Scientist: The target is an RNA-binding S4 domain-containing protein from Acetobacteraceae. The site in question is a surface made mostly of strands and loops, and the binder is an antibody Fv.

Target sequence: MAEGGEDRDWQRLDKWLWCARVAKTRAACSRMVEAGSVRINRQPTDKPHARLRPGDVLTLALGSPERGSVRIWRVLALGGRRGPASEARGLFEDLSAPPPSQQG

Starting binder: VH: QVQLVQSGAEVKKPGSSVKVSCKASGYTFDSYSMNWVRQAPGQGLEYLGIIFPNSGYANYNEKFKGRVTITADKSTSTAYMELSSLRSEDTAVYYCARGMKLGRFSDTEFDVWGQGTMVTVSS VL: DVVMTQSPLSLPVTLGQPASISCRSSQSLSTPKWPIELYWFQQRPGQSPRRLIYQASNRDSGVPDRFSGSGSGTDFTLKISRVEAEDVGVYYCMQWMADPATFGQGTKLEIK

Modelled complex:
């Protein structure tokens, strides 16, 4: 059964992040959101239950401000389960990936 | 040297469109986002939107939704901002400004600005 | 939208004296995971804006050390320790913790 066949068009932010393998546990994803590491459509949130929909754009702050990275992901689909990494990559499009190039 | 060079001044009639260009040099164009800002005569600064040239994704200030289109041409390292259905209150200097470097916390947001493009809308 | 309120809007200063510009946001810009997305720009007469300060307190390369930025939460300050003639212009703060990016009204600094 396709996961996108549910009646509603949204999913809790913390569950989606866990399905997308942003962190190893759902509790870690919830703590990430509560710590302010996530924006939805550039709007800051600290609510793990915030509603996330296909087409929304997430901004994720990973690691510390000094050494960390920022990911900008467009949500493509809602997550039904935490599957393998290949399935997780199908949930989003990474808008912020640097282009393949020589170091510099 | 990092440089943003914009197209020349334009005079337009109400109801028409304008497309301003911003050519980047001295850095890897599609590794950074690009912002657009305007300034009406004697007024402050107003944000219009952003383009990510690597993906083509653009996002706009909702105030201008439906009238502004921001695009980029990676092959020429040039960003474009088009404003349609012009009104006299759209008279302003339009600026491009470099944005974040992709993949990390940004220290480049608005660090380099174009020279500005005056757009005058009058009957 | 996050409203950025600058004070004062007009700032006449005697050469060699300090100047201080306040910027207040309608919501907190501080979070544990993000750099504070608060910026200061200088716009000299007839010129494009120039970034002076990024992330509340970091001075850009080539900006004199008489300029300093500070603050957190909703209250931010740009200080000029000794105003020089070249400092004439309009100063803007800007936030981008939330869309859209928004600017303060500007503070016009003039030499008395």
């Amino acid at each position: 059964m396709a996961e996108g066949g549910e009646d509603r068009d949204w999913q809790r932010l913390d569950k989606w992040l866990w399905c997308a393998r942003v962190a190893k546990t759902r509790a870690a994803c919830s703590r990430m959101v509560e710590a302010g590491s996530v924006r939805i459509n550039r709007q800051p949130t600290d609510k793990p239950h915030a509603r996330l929909r296909p087409g929304d754009v997430l901004t994720l702050a990973l690691g510390s401000p000094e050494r960390g990275s920022v990911r900008i992901w467009r949500v493509l689909a809602l997550g039904g389960r935490r599957g393998p990494a290949s399935e997780a990559r199908g949930l989003f499009e990474d808008l912020s990936a640097p282009p393949p190039s020589q170091q510099g | 040297q990092v440089q943003l060079v914009q197209s020349g001044a334009e005079v337009k009639k109400p109801g028409s469109s304008v497309k301003v260009s911003c050519k980047a040099s001295g850095y890897t164009f599609d590794s950074y986002s690009m912002n657009w800002v305007r300034q009406a005569p004697g007024q402050g600064l107003e944000y219009l939107g952003i383009i990510f040239p690597n993906s083509g994704y653009a996002n706009y200030n909702e105030k201008f939704k439906g009238r502004v289109t921001i695009t980029a041409d990676k092959s020429t390292s040039t960003a474009y901002m088009e404003l349609s259905s012009l009104r006299s209150e759209d008279t302003a200097v339009y600026y491009c400004a470099r944005g974040m470097k992709l993949g990390r916390f940004s220290d480049t947001e608005f660090d380099v600005w174009g020279q500005g493009t005056m757009v005058t809308v009058s009957s | 939208d996050v409203v950025m309120t600058q004070s004062p809007l007009s700032l006449p200063v005697t050469l060699g004296q300090p100047a201080s510009i306040s910027c207040r946001s309608s919501q907190s810009l501080s979070t544990p995971k993000w750099p504070i997305e608060l910026y200061w720009f200088q716009q000299r007469p007839g010129q494009s804006p120039r970034r002076l300060i990024y992330q509340a307190s970091n001075r850009d390369s080539g900006v004199p050390d008489r300029f300093s930025g500070s603050g957190s939460g909703t209250d931010f300050t740009l200080k000029i320790s000794r105003v020089e003639a070249e400092d004439v212009g309009v100063y803007y703060c800007m936030q981008w913790m939330a869309d859209p990016a928004t600017f303060g009204q500007g503070t016009k600094l003039e030499i008395k």

Colleague: Every structure and binding outcome here is computed rather than measured. HC and LC mark the binder's heavy and light chains, each numbered sequentially.

Scientist: The first step is LC P32I+K33M, in CDR-L1. The start has no reliable pose, so the old contacts are unknown. Does this variant enhance binding?

Colleague: No, it reduces predicted binding. The pose stays uncertain, so contacts cannot explain the result.

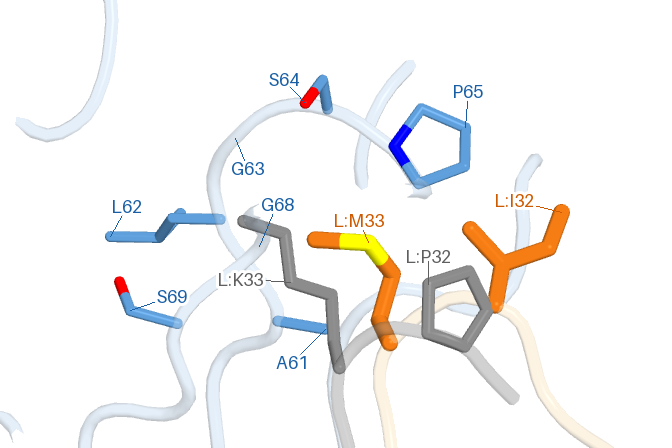
LC P32I+K33M, with the old binder laid onto the new pose, shows old side chains in gray, new ones in orange and target residues, including A61, L62 and P65, in blue. The close-ups each come from a single predicted structure, whose polar contacts are dashed; a bond that most other predictions lack is treated as absent in the text.

Scientist: LC M97, in CDR-L3, also has no known partners. With LC M97D, does the binder become less sticky?

Colleague: Yes, it is predicted to be less sticky. A flexible hydrophobic side chain becomes a short acid, but no dependable pose shows why that hurts.

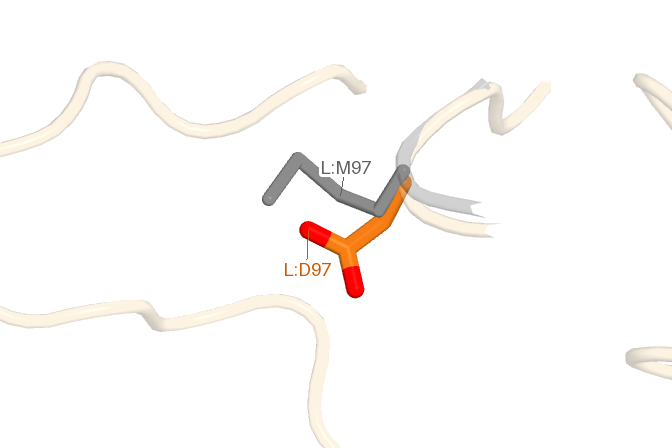
LC M97D is shown with the old binder laid onto the new pose and no target residue near enough to draw.

Scientist: What does LC K33W do to binding, with the lysine's contacts still unknown?

Colleague: It weakens modelled binding. The placement remains too uncertain to suggest a reason, and the start is still the running best.

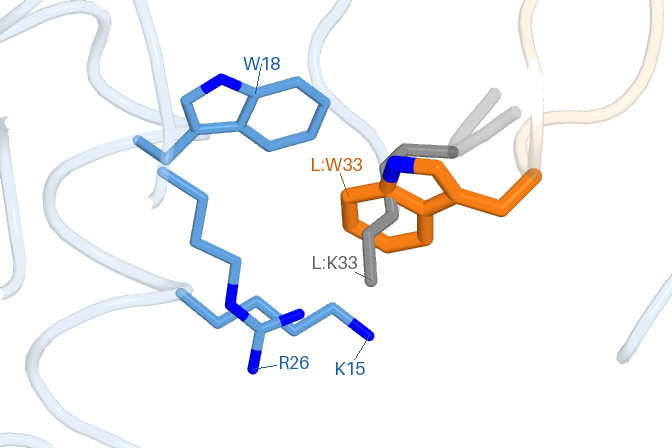
LC K33W is shown near target K15, W18 and R26, with the old binder laid onto the new pose.

Scientist: HC Y57F removes a hydroxyl from a CDR-H2 residue whose partners are unknown. Is this a better binder than the running best?

Colleague: Yes, it is predicted to be far better, and it becomes the running best. The pose is now well defined, with HC F57 against target V57, R74 and L95. A plain ring probably suits those hydrophobic side chains and the arginine's aliphatic stem better than one with a polar tip.

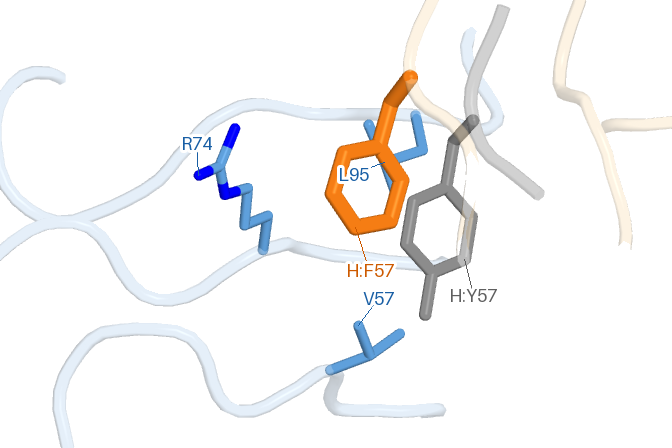
HC Y57F is shown with target V57, R74 and L95.

Scientist: LC D99, in CDR-L3, lies against target N41 and R42 and bonds backbone to backbone with that asparagine. If LC D99S were made, would binding suffer?

Colleague: Yes, predicted binding would suffer. Serine keeps that hydrogen bond but loses the packing, and backbone bonds from HC G103 to target V70 and LC W96 to target R39 disappear. Aspartate may help seat the loop beside the positive target R42.

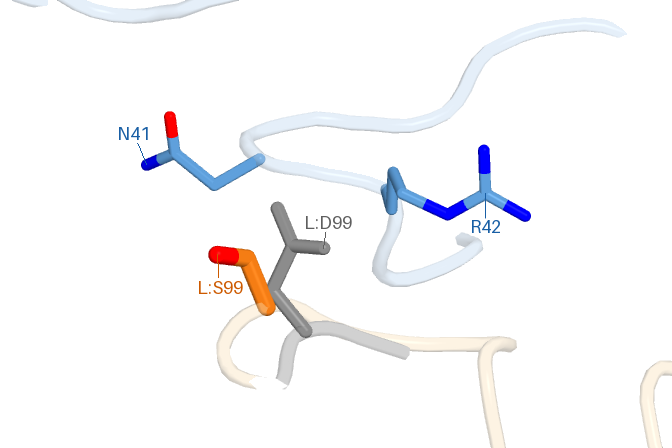
LC D99S is shown with target N41 and R42.

Scientist: HC L102, in CDR-H3, rests on target S96. Does HC L102V enhance binding?

Colleague: No, it greatly reduces computed binding. The shorter, beta-branched valine still meets target S96, while LC W34 loses contact with target V70. These small changes don't explain so large a drop.

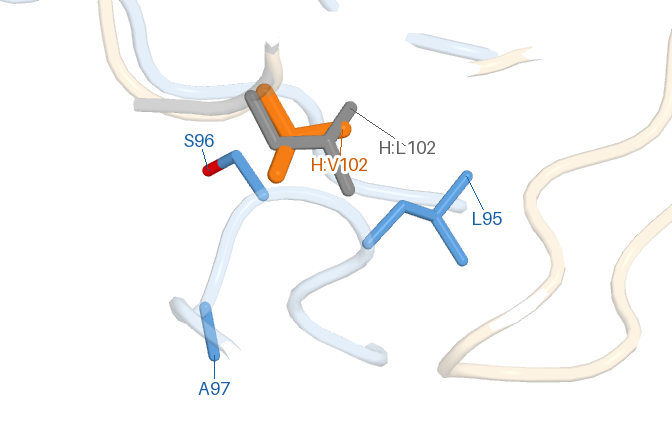
HC L102V is shown with target L95, S96 and A97.

Scientist: In the running best, LC K33 lies along target A35, G36 and S37. With LC K33L, does the binder become less sticky?

Colleague: Yes, less sticky in the prediction. Leucine reaches only target S37. Lysine's long chain and charged tip may suit this backbone-rich edge better than hydrophobic replacements do.

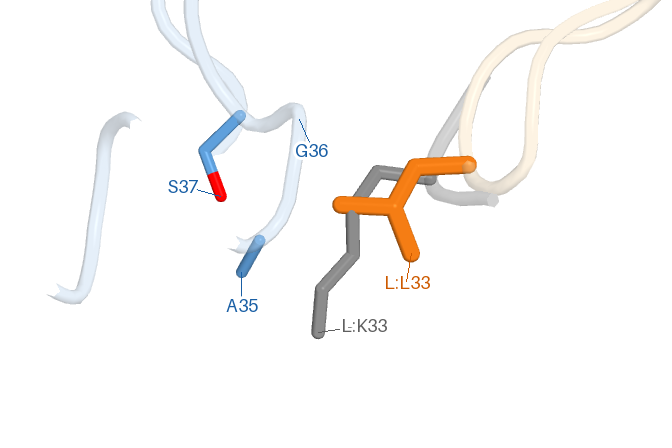
LC K33L is shown with target A35, G36 and S37.

Scientist: HC D30, in CDR-H1, grazes target P99, and HC S55, in CDR-H2, brushes target E93 and L95. What does HC D30E+S55L do to binding?

Colleague: It sharply weakens predicted binding, and the pose becomes unreliable. Both side chains grow, so crowding is possible, but neither substitution can be singled out.

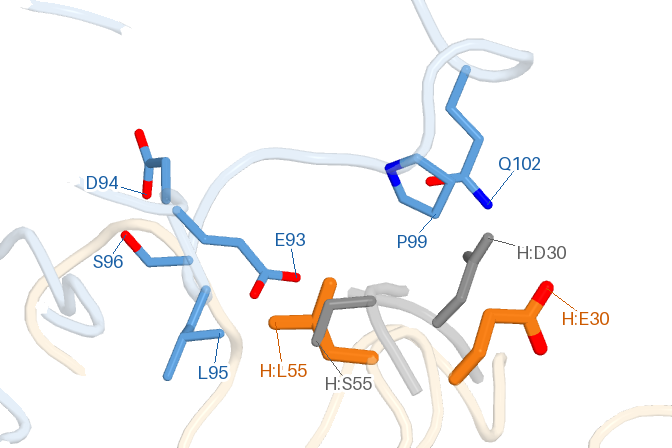
HC D30E+S55L is shown with target residues including E93, L95 and P99.

Scientist: LC T31, in CDR-L1, touches target P44. Is the LC T31F version better than the running best?

Colleague: Yes, it is a far better binder by prediction, and it is carried forward with HC Y57F. The ring spans target G36, P44, T45 and D46, and that broader coverage probably explains the gain. Other contacts shift too. LC K33 leaves target A35 and hydrogen-bonds to target S37, LC W34 trades target L60 and V70 for P44, and HC N54 meets target P99.

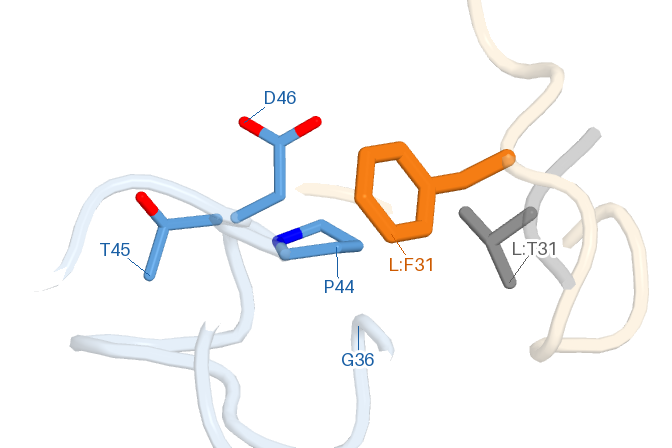
LC T31F is shown with target G36, P44, T45 and D46.

Scientist: If LC F31R replaced the ring covering that patch, would binding suffer?

Colleague: Yes, modelled binding would suffer badly, with no trustworthy pose remaining. Arginine is large, but its flexible, charged side chain probably cannot pack there as phenylalanine does, even with target D46 nearby.

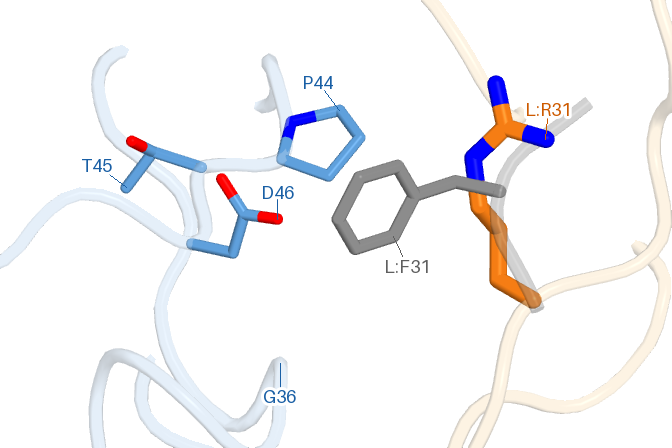
LC F31R is shown with target G36, P44, T45 and D46.

Scientist: The next step is LC W96R+D99I, in CDR-L3. Both old residues contact target R42, to which LC W96 also makes a backbone hydrogen bond. LC D99 touches and bonds to target N41. Does this variant enhance binding?

Colleague: No, it greatly reduces predicted binding. LC R96 keeps the tryptophan's contacts but puts a positive charge beside target R42. LC I99 keeps the packing but loses the backbone bond, and LC F31 and K33 lose some contacts as well. Repulsion is a plausible cause, though the substitutions aren't separated.

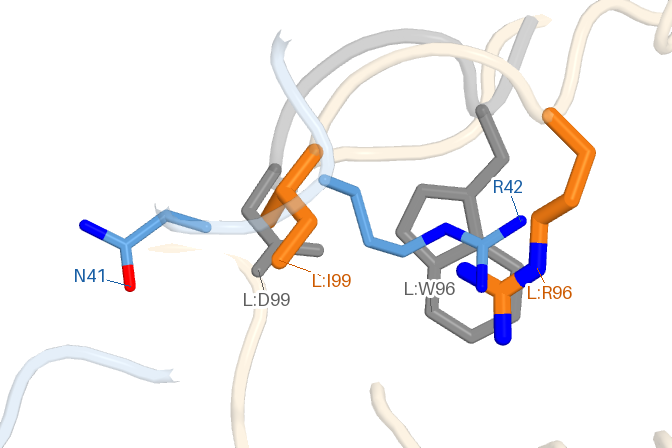
LC W96R+D99I is shown with target N41 and R42.

Scientist: HC R104, in CDR-H3, only skims target V70. With HC R104I, does the binder become less sticky?

Colleague: No, it is predicted to be about equally sticky, so the running best stays. Isoleucine makes similarly faint contact, and HC F105 picks up target G68. The side chain at HC 104 seems to contribute little.

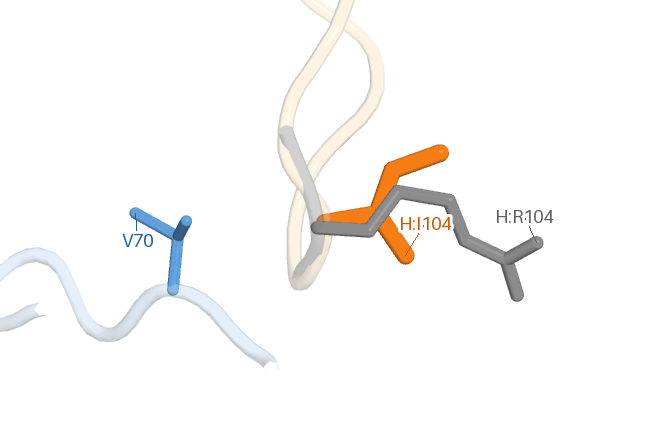
HC R104I is shown with target V70.

Scientist: LC F31 covers target G36, P44, T45 and D46. What does LC F31N do to binding?

Colleague: It weakens computed binding. Asparagine touches only target P44, LC K33 loses its bond to target S37, and LC W34 returns to target L60 and V70. This resembles the threonine arrangement, suggesting that small polar residues leave the patch underfilled.

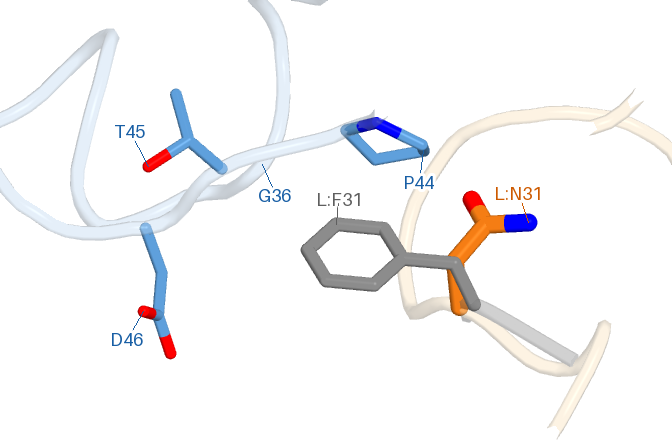
LC F31N is shown with target G36, P44, T45 and D46.

Scientist: HC F52, in CDR-H2, sits against target I72 and L95, and HC M100, in CDR-H3, also meets target I72. Is HC F52Y+M100D a better binder than the running best?

Colleague: Yes, it is predicted to be better, and both substitutions are kept. Tyrosine retains the ring's contacts, while aspartate has no stable target partner. Hydrogen bonds from LC Q27 to target Q43 and from the LC W96 backbone to target R42 are lost. The contacts don't explain the gain, and neither substitution can take the credit alone.

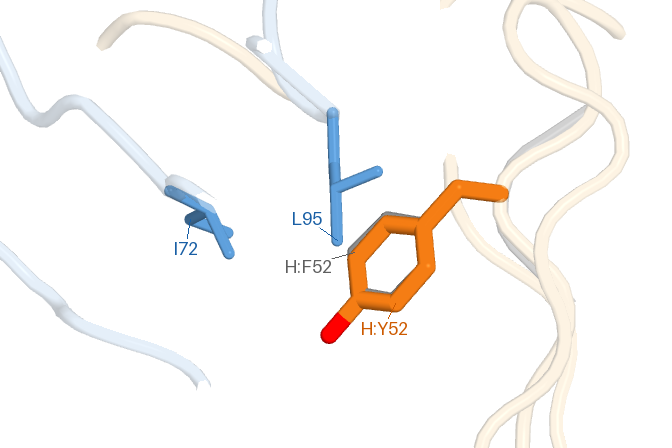
HC F52Y is shown with target I72 and L95.

Scientist: LC W96 now leans on target R42 and makes a backbone hydrogen bond to target R39. If LC W96D were made, would binding suffer?

Colleague: Yes, predicted binding would suffer severely, and the pose is no longer well defined. An acid might seem suited to these arginines, but tryptophan's broad ring probably supplies packing that charge cannot replace.

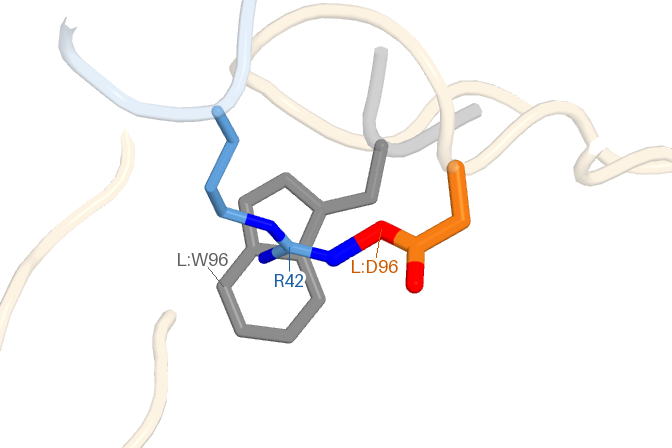
LC W96D is shown with target R42.

Scientist: Which design ranks best overall?

Colleague: The one carrying HC F52Y+Y57F+M100D and LC T31F. It is predicted to bind far better than the start, with a confidently modelled interface.

Its sequence: VH: QVQLVQSGAEVKKPGSSVKVSCKASGYTFDSYSMNWVRQAPGQGLEYLGIIYPNSGFANYNEKFKGRVTITADKSTSTAYMELSSLRSEDTAVYYCARGDKLGRFSDTEFDVWGQGTMVTVSS VL: DVVMTQSPLSLPVTLGQPASISCRSSQSLSFPKWPIELYWFQQRPGQSPRRLIYQASNRDSGVPDRFSGSGSGTDFTLKISRVEAEDVGVYYCMQWMADPATFGQGTKLEIK

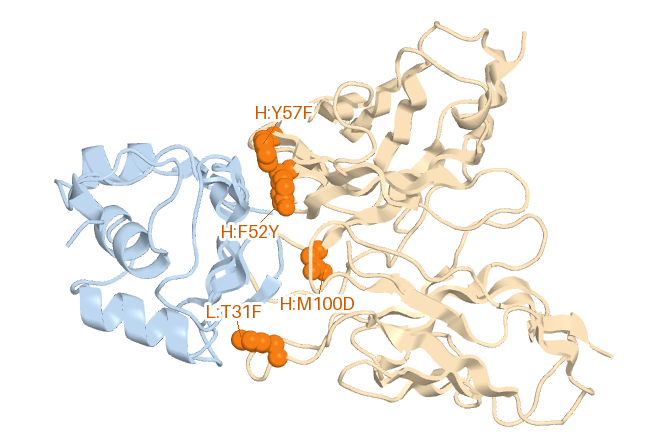
The whole complex shows the target in pale blue and the binder in pale orange, with side chains that differ from the start as orange spheres.

Scientist: What does this target want from a binder?

Colleague: The predictions favor aromatic packing in two regions. On one side, phenylalanine at HC 57 meets target R74 and L95, while HC Y52 covers target I72 and L95. On the other, phenylalanine at LC 31 covers the patch around target P44, alongside LC W34, and LC W96 rests on target R42.

Polar contacts complete the model. LC E37 and HC E109 form salt bridges with target R39 and R42, respectively, although no step varies them. HC G103, LC M97 and LC D99 pair with the backbone of target V70, Q43 and N41, in that order.

The predictions also favor keeping lysine at LC 33, methionine at LC 97, aspartate at LC 99 and leucine at HC 102, while HC 104 tolerates isoleucine. They disfavor tyrosine at HC 57, small polar residues or arginine at LC 31, charged replacements for LC W96, and enlarging HC 30 and 55 together.